Substitutions in a minibinder against a DUF2267 domain-containing protein

The target is a DUF2267 domain-containing protein from Actinomycetota.

Target sequence: MLGATEKEAAVDAPTFIKRTAESTGLDKEHAERAVRAILVTLGTRIDPGEADDLAAQLPEAFQPYLRHDGKAEPFPPEEFVRRIVHVVPLSNEQARRAVRAVFGVLSEAVSEGELEDVLLQLDADYSGLVGMPTGRNLQRL

Starting binder sequence: SEEEHRERLRRRAEELWARFLELREKLKAGGEGSLTDEEWHELYRILMFFFLRGLVPAESEEEAERIALLARRKREAIEAARQ

Structure prediction before any mutation:
Amino acid sequence: MLGATEKEAAVDAPTFIKRTAESTGLDKEHAERAVRAILVTLGTRIDPGEADDLAAQLPEAFQPYLRHDGKAEPFPPEEFVRRIVHVVPLSNEQARRAVRAVFGVLSEAVSEGELEDVLLQLDADYSGLVGMPTGRNLQRL
Amino acid sequence: SEEEHRERLRRRAEELWARFLELREKLKAGGEGSLTDEEWHELYRILMFFFLRGLVPAESEEEAERIALLARRKREAIEAARQ
Repeated sequence: MLGATEKEAAVDAPTFIKRTAESTGLDKEHAERAVRAILVTLGTRIDPGEADDLAAQLPEAFQPYLRHDGKAEPFPPEEFVRRIVHVVPLSNEQARRAVRAVFGVLSEAVSEGELEDVLLQLDADYSGLVGMPTGRNLQRL
Repeated sequence: SEEEHRERLRRRAEELWARFLELREKLKAGGEGSLTDEEWHELYRILMFFFLRGLVPAESEEEAERIALLARRKREAIEAARQ
């Protein structure tokens, strides 16, 4: 039984970064910086309580990135990307691929219910960034 | 092991897609009212699994997107009613 539990353990931090690097073509250093920036930005974008819940399912090293004393800021996906490229030397295209890669790794790292709760807090315009329909206004393209 | 993880993922994907098709048929036959809140919730989660992993079959992509958007709206309506 311990073996089954071990197989279902959360994705650890090195694996999270490795999978992000593989999905984006970034080297390990840039992938790690991208993961940090994306999680910090995500934590700011969603309710603090939701950020706490998400953080609890991630490696200990990542939890401080999500957890903030600040208020949720409901910025659009363009601002999400801008905050990443401001602190990591990535093109806008690289940053968007990194965000999508991080959500892909999150789908393996956290419970379906928790990830669903995060996606429900994102406006419809986030659909392209996340790689999944996120809002009721997707039809208004 | 890695091999065991991949096999579990594949079997889960097969199970989830079969379930998606069941719910889709229920929706086609009875419209939006034919699914319970829990079935809408389940449907959104299934599509989340497939979309985020890039596993949606190409021939189903347009329909899956439409259903995911509808399931999202159902979840939003439930949340709004709670508040």

All structures and binding effects here are computed predictions, and none comes from an experimental measurement.

1. Is G54R predicted to weaken or strengthen the starting binder's grip on the target? Result: Strengthen it, by a large margin. The binder's loop glycine has no lasting contact, whereas arginine lies against target R100, despite their like charges. The backbones of binder F51 and L52 also gain hydrogen bonds to R100, so the benefit may come from settling the end of helix 2. This mutant becomes the incumbent, the design to which further substitutions are made.

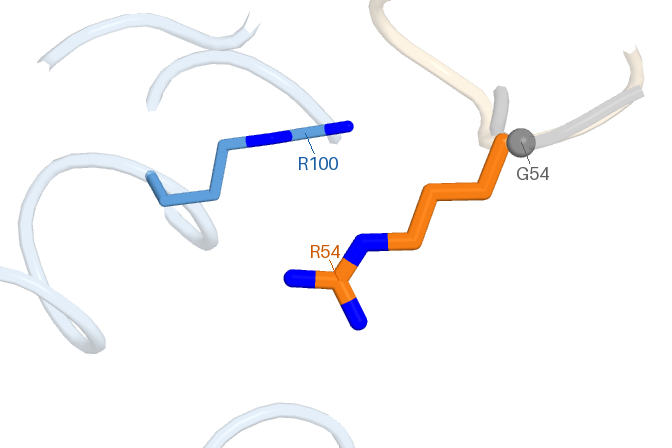
G54R near target R100, with the old side chain gray, the new one orange and target residues blue. Only one of the repeated predictions is pictured each time, with dashes for its possible hydrogen bonds; a bond that most other predictions lack is treated as absent in the text.

2. Is the E62D mutant predicted to be a poorer binder than the incumbent? Result: Yes, plainly poorer. Binder E62, in helix 3, only grazes target L138, and the shorter aspartate makes no regular contact. Binder E65, L69 and R72 also lose contacts with target L138, P133 and L120, respectively, which suggests a small shift along the helix. E62 stays.

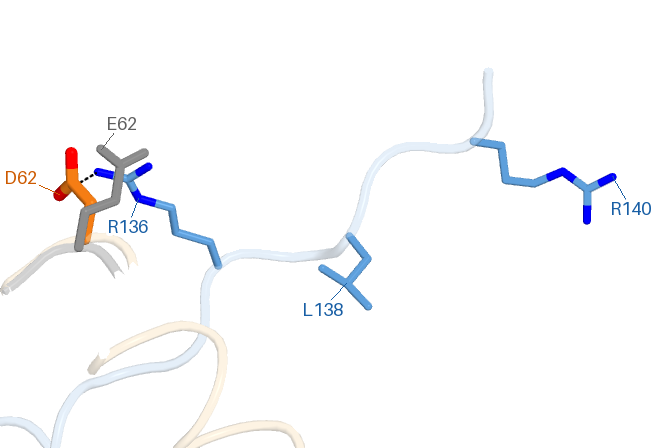
E62D with target R136, L138 and R140.

3. In the model, does R54Y weaken or strengthen the binder's association with the target? Result: It weakens it greatly. Binder R54 rests against target R100, but with tyrosine no reliable complex emerges. Removing the like-charge pairing is evidently not enough, and a rigid ring may suit this loop less than a long, flexible side chain. R54 is kept.

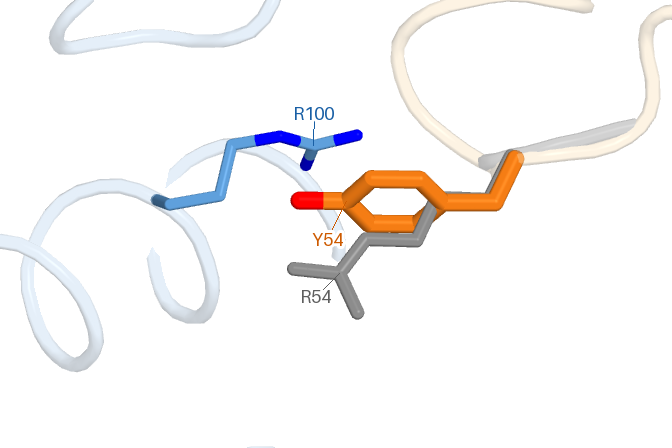
R54Y beside target R100, with the mutant laid onto the incumbent's pose.

4. What are L16F, R53I, E65M and R75K together predicted to do to binding? Result: Diminish it sharply. The mutant cannot be placed with confidence. In the incumbent, binder R53 hydrogen-bonds to the backbone of target S107, E65 meets target P133 and L138, and R75 forms a salt bridge with target E116, while binder L16 lies outside the interface. Isoleucine has no polar side-chain group to replace that of R53, but the loss cannot be assigned to one substitution. The set is dropped.

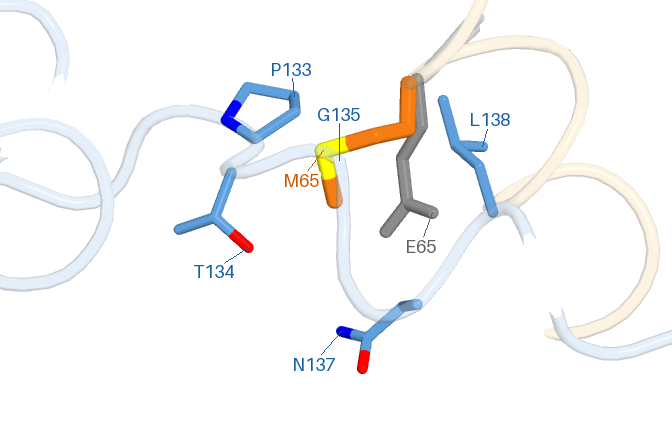
E65M near target P133, T134 and L138, overlaid on the incumbent's pose.

5. Imagine a binder that differs from the incumbent only by Y44L, F49L, E62D and E65W. How would its predicted affinity compare? Result: Roughly unchanged. Binder L44 keeps the tyrosine's contact with target E116 but loses M132, and binder L49 sits more closely against target E112. Binder W65 spreads over target S127, G131, M132 and P133, while D62 again makes no regular contact. Gains and losses may cancel, since E62D alone is unfavorable. The incumbent stands.

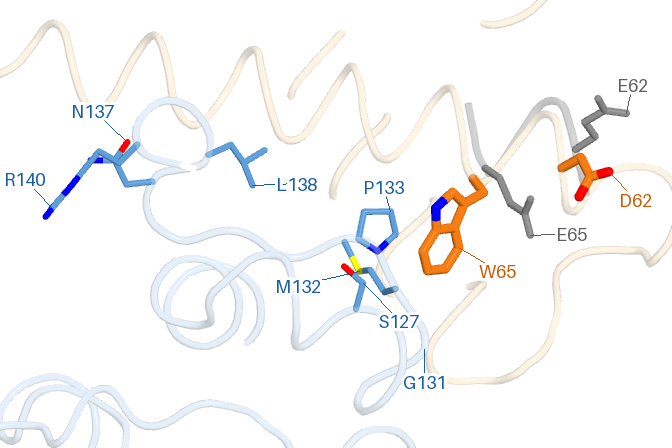
E65W and E62D with target S127, G131, M132, P133 and L138.

6. Could you tell me whether R12L, L52I, E62D and R72H together are predicted to weaken or strengthen the grip? Result: Weaken it severely. No dependable binding arrangement is found. Leucine cannot make binder R12's salt bridge to target E112, and histidine may be too short to copy binder R72's hydrogen bond to the backbone of target L119. Isoleucine reshapes binder position 52, which nestles against target S107, L115, G131 and M132. Any of these, or E62D, could contribute, and none is retained.

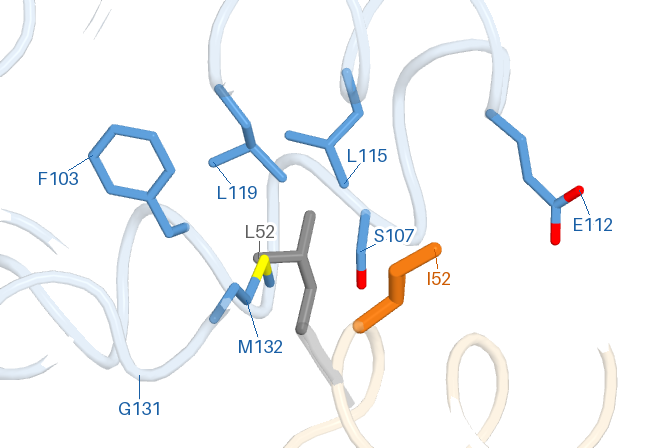
L52I among target F103, S107, L115, G131 and M132.

7. Is the R72F mutant expected to bind more poorly than the incumbent? Result: Yes, far more poorly. Binder R72, in helix 3, lies along target L120 and A124 and donates a hydrogen bond to the backbone of L119. Phenylalanine offers a greasy surface but no donor, and the model no longer settles on a complex. The site probably needs arginine's polar tip as well as its reach. R72 remains.

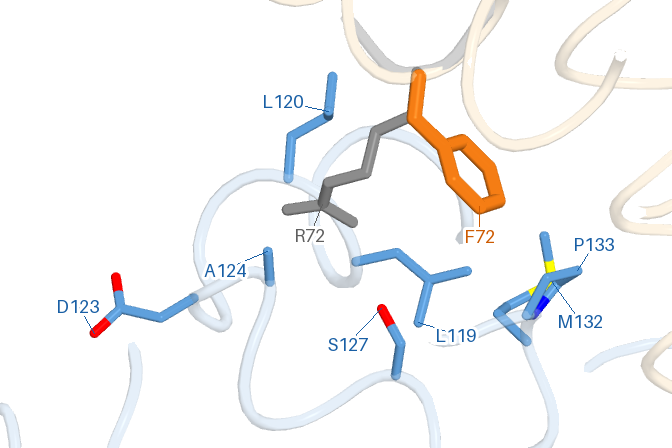
R72F near target L119, L120 and A124, superimposed on the incumbent's pose.

8. Does the combination of E65S, L69V, R75L and E76M weaken or strengthen the modelled association? Result: It strengthens it greatly. All four lie in binder helix 3. S65 and V69 stay against target P133, with V69 also covering T134 and G135, though both give up L138. Binder L75 trades a salt bridge to target E116 for simple packing and still meets target L120, which binder M76 now engages more fully than the glutamate did. Binder F51 also gains contact with target M132. A nonpolar cover over L120 is a plausible reason, although no substitution is tested alone. All four pass into the new incumbent.

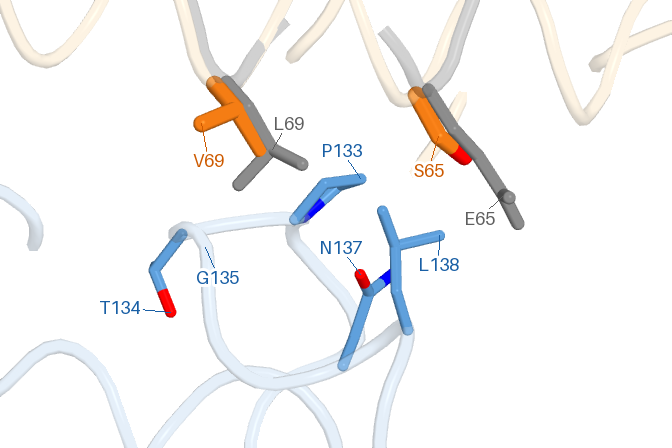
L69V and E65S beside target P133, T134, G135 and L138.

9. What is the set R45T, L52I, L75I and M76S likely to do to predicted binding? Result: Reduce it drastically. The mutant has no trustworthy placement. Threonine cannot reproduce binder R45's salt bridge to target E116, and serine removes most of the surface that binder M76 offers target L120. The isoleucines move the branch point of binder leucines that fit against target L115 and L120. Their separate effects are unknown, and the incumbent is unchanged.

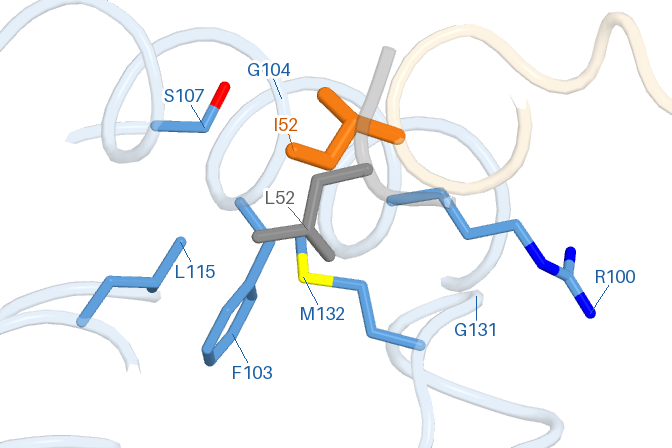
L52I with target R100, F103, S107 and L115.

10. Imagine the incumbent with Y44R, L47F, F51L and R53V. How would the computed affinity compare? Result: Much lower. The binder's position becomes uncertain. In helix 2, binder Y44 and F51 both lean on target M132, L47 just brushes it, and R53 bonds to the backbone of target S107. Rearranging the rings around that methionine while removing a polar anchor may be too disruptive. These substitutions are discarded.

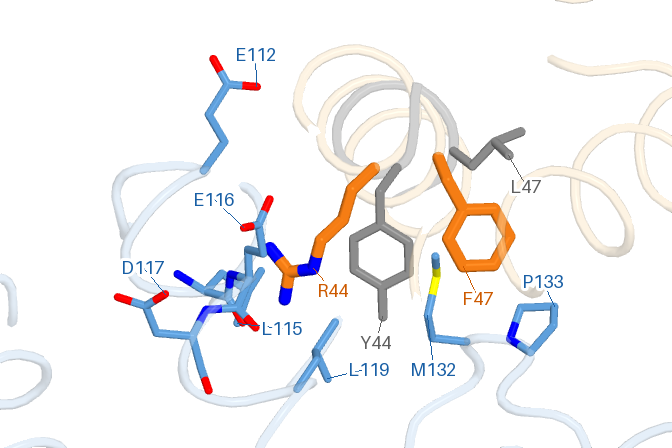
Y44R and L47F near target E116, M132 and P133, laid onto the incumbent's pose.

11. Would you expect H41S, as modelled, to weaken or strengthen the grip? Result: Weaken it, and by a lot. Binder H41, in helix 2, both rests against target E116 and hydrogen-bonds to it. Serine can donate a hydrogen bond but seems too short here, making only glancing contact. Contacts also reshuffle around target P133, which binder F51 and S65 lose and binder Y44 and R72 gain. H41 is kept.

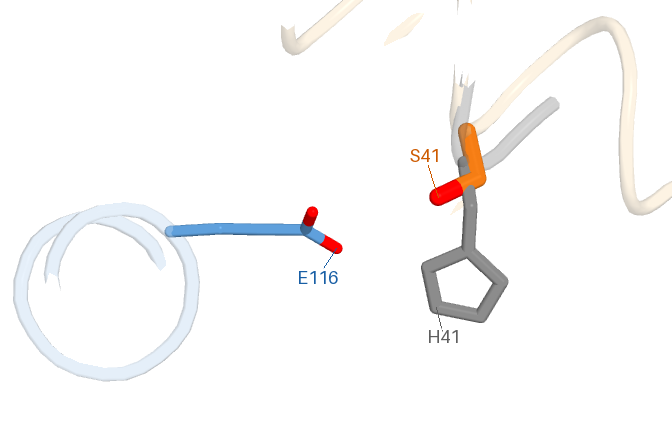
H41S opposite target E116.

12. Is the A68T mutant a poorer binder than the incumbent in the prediction? Result: No, about equivalent. Threonine in binder helix 3 meets target P133 just as alanine does, while binder F51 loses its contact with target M132. There appears to be room for a slightly larger side chain, but the hydroxyl finds no partner on the target. A68 stays.

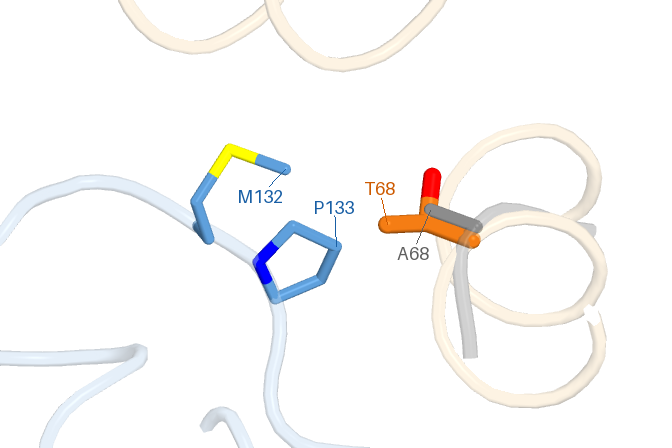
A68T beside target M132 and P133.

13. Do L52V, R53V, S65N and R72D together weaken or strengthen the predicted association? Result: They weaken it greatly. No convincing complex forms in the model. The valines shorten binder side chains that meet target S107, E108 and L115, and asparagine enlarges the binder's serine beside target P133. Aspartate cannot donate the hydrogen bonds that binder R72 now makes to the backbones of target L119 and L122. That loss fits the R72F result, though it is not isolated here. The incumbent holds.

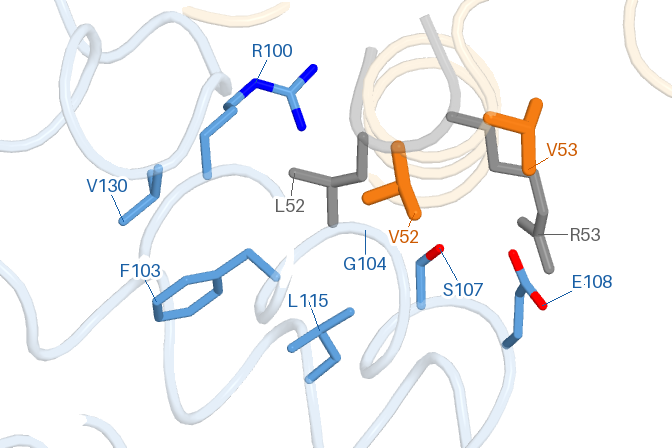
L52V and R53V near target S107, E108 and L115, overlaid on the incumbent's pose.

14. What is A68F predicted to do to binding? Result: Diminish it, plainly. The binder's new ring reaches target M132 as well as P133. However, binder Y44 loses M132, V69 loses P133, and R72 loses its hydrogen bond to the backbone of target L119. Since threonine is tolerated, the likely problem is bulk that displaces useful neighbors. Alanine is retained.

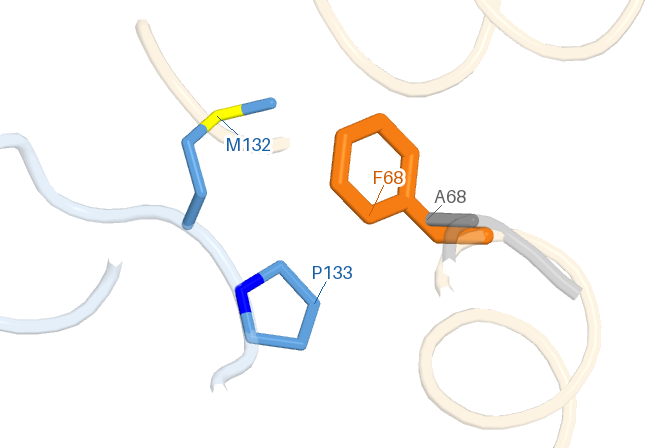
A68F with target M132 and P133.

15. Imagine a version that differs from the incumbent only by H41A. How would its predicted affinity compare? Result: Far lower. Alanine gives up both the hydrogen bond and the packing between binder H41 and target E116, and binder R72 slips away from target L120. Together with H41S, this suggests that position 41 needs the length to reach the glutamate. Histidine stays.

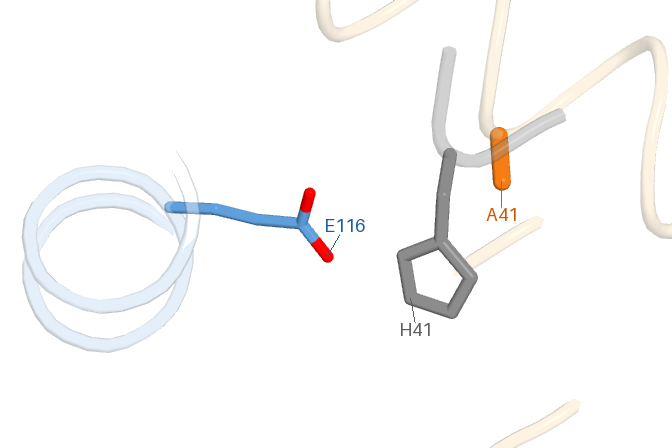
H41A and target E116.

16. Could you say whether L47E, L52M, A68H and M76K together are predicted to weaken or strengthen the grip? Result: Weaken it severely. The model cannot dock this mutant reliably. Charges replace binder L47, at the edge of target M132, and binder M76, against target L120. Histidine adds bulk beside target P133, and methionine alters the binder leucine facing target S107 and L115. Charge near greasy surfaces and crowding are both possible causes. None of the four is adopted.

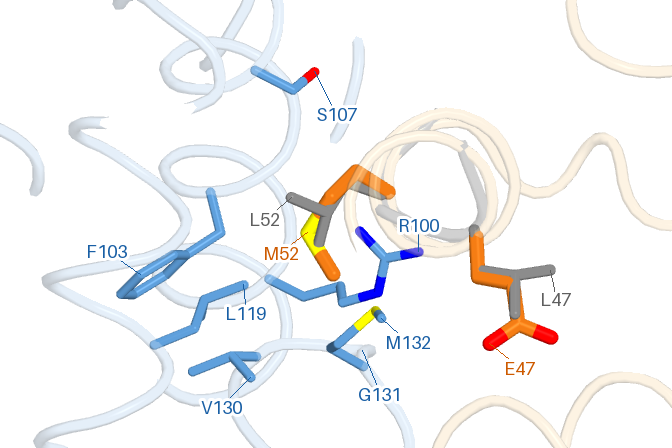
L52M and L47E near target F103, S107 and M132, superimposed on the incumbent's pose.

17. Is the mutant with R45Q, M48S, R54L and A68V predicted to bind more poorly than the incumbent? Result: Yes, much more poorly. The binder adopts a different pose. Binder M48 had been surrounded by target E112, L115, E116, L119 and M132, and binder R45 had paired with E116, but neither replacement holds a contact. Binder L54 instead meets target R36, A37, V40, Y65 and V87, and binder V68 meets target P64. These new contacts probably reflect the loss of the original site. The set is rejected.

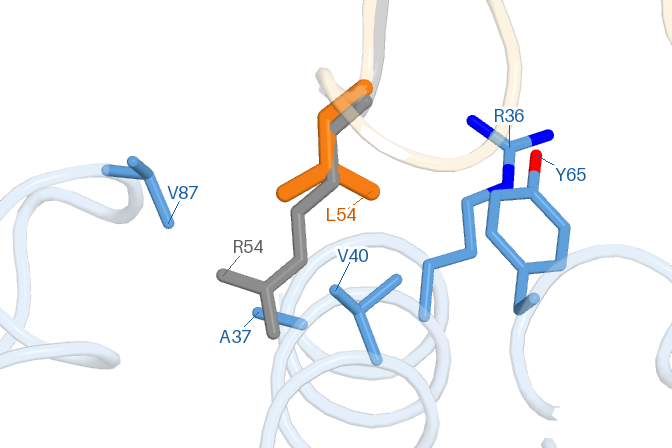
R54L with target R36, A37, V40, Y65 and V87, with the old binder laid onto the new pose.

18. Does R45N weaken or strengthen the computed association? Result: It weakens it greatly. Binder R45 stretches along target E112 and E116 and forms a salt bridge with the latter. With the short, neutral asparagine, the complex is no longer well defined. This acidic patch probably calls for length and positive charge, consistent with the mutants containing R45T and R45Q. R45 is kept.

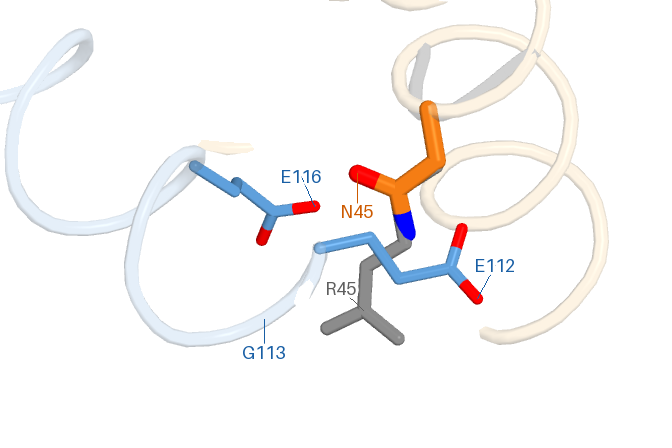
R45N near target E112, G113 and E116, laid onto the incumbent's pose.

19. What are F51Q, R54K, S65K and V69E together expected to do to binding? Result: Diminish it sharply. No credible placement is found. Binder F51, S65 and V69 all border target P133, so polar and charged replacements may spoil the fit around this nonpolar ring. Lysine at binder position 54 keeps the charge but lacks arginine's flat tip beside target R100. The effects cannot be separated, and the incumbent stays.

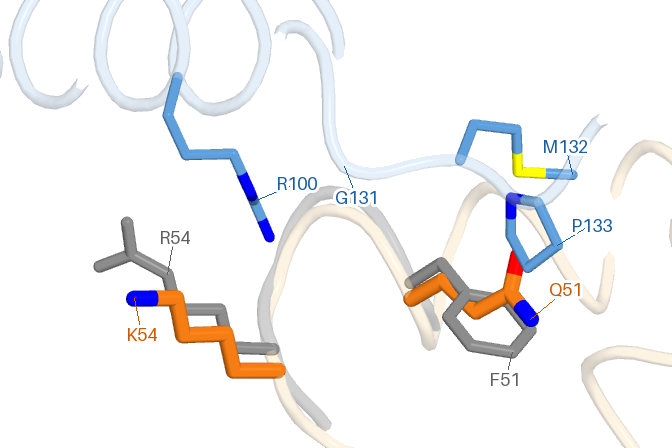
F51Q and R54K near target R100, M132 and P133, overlaid on the incumbent's pose.

The best design overall is mutant 8, which carries G54R, E65S, L69V, R75L and E76M. It is predicted to bind far better than the starting design, with a confidently modelled interface.

Final binder sequence: SEEEHRERLRRRAEELWARFLELREKLKAGGEGSLTDEEWHELYRILMFFFLRRLVPAESEEEASRIAVLARRKLMAIEAARQ

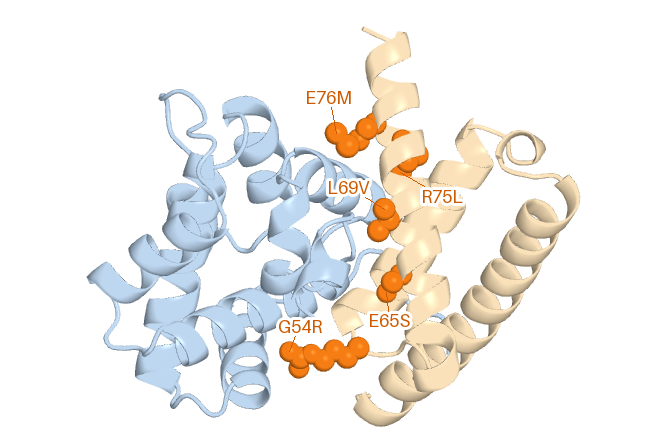
The final complex, with the target pale blue, the binder pale orange and side chains that differ from the start shown as orange spheres.

What does this target want from a binder? The predictions favor polar side chains with enough reach, set around a nonpolar center. The clearest evidence comes from single substitutions. Binder H41 and R45 hold target E116 through a hydrogen bond and a salt bridge, and binder R72 bonds to the target backbone at L119 and L122. Arginine at binder position 54 is favored over glycine and tyrosine, and comes with backbone hydrogen bonds from binder F51 and L52 to target R100.

At the center, binder Y44, M48, F51 and L52 supply aromatic and aliphatic surface to target L115, L119, M132 and P133, with binder R53 bonding to target S107 alongside. Helix 3 is favored with compact S65, A68 and V69 around target P133, and nonpolar L75 and M76 over target L120. Apart from A68, these preferences rest on modelled contacts and grouped substitutions, so they are less certain.

The predictions argue against short side chains at binder positions 41 and 45, aromatic replacements such as R54Y, A68F and R72F, and E62D on its own. They also suggest caution with new charges beside target L120, M132 and P133, and with any added contact that displaces an existing one.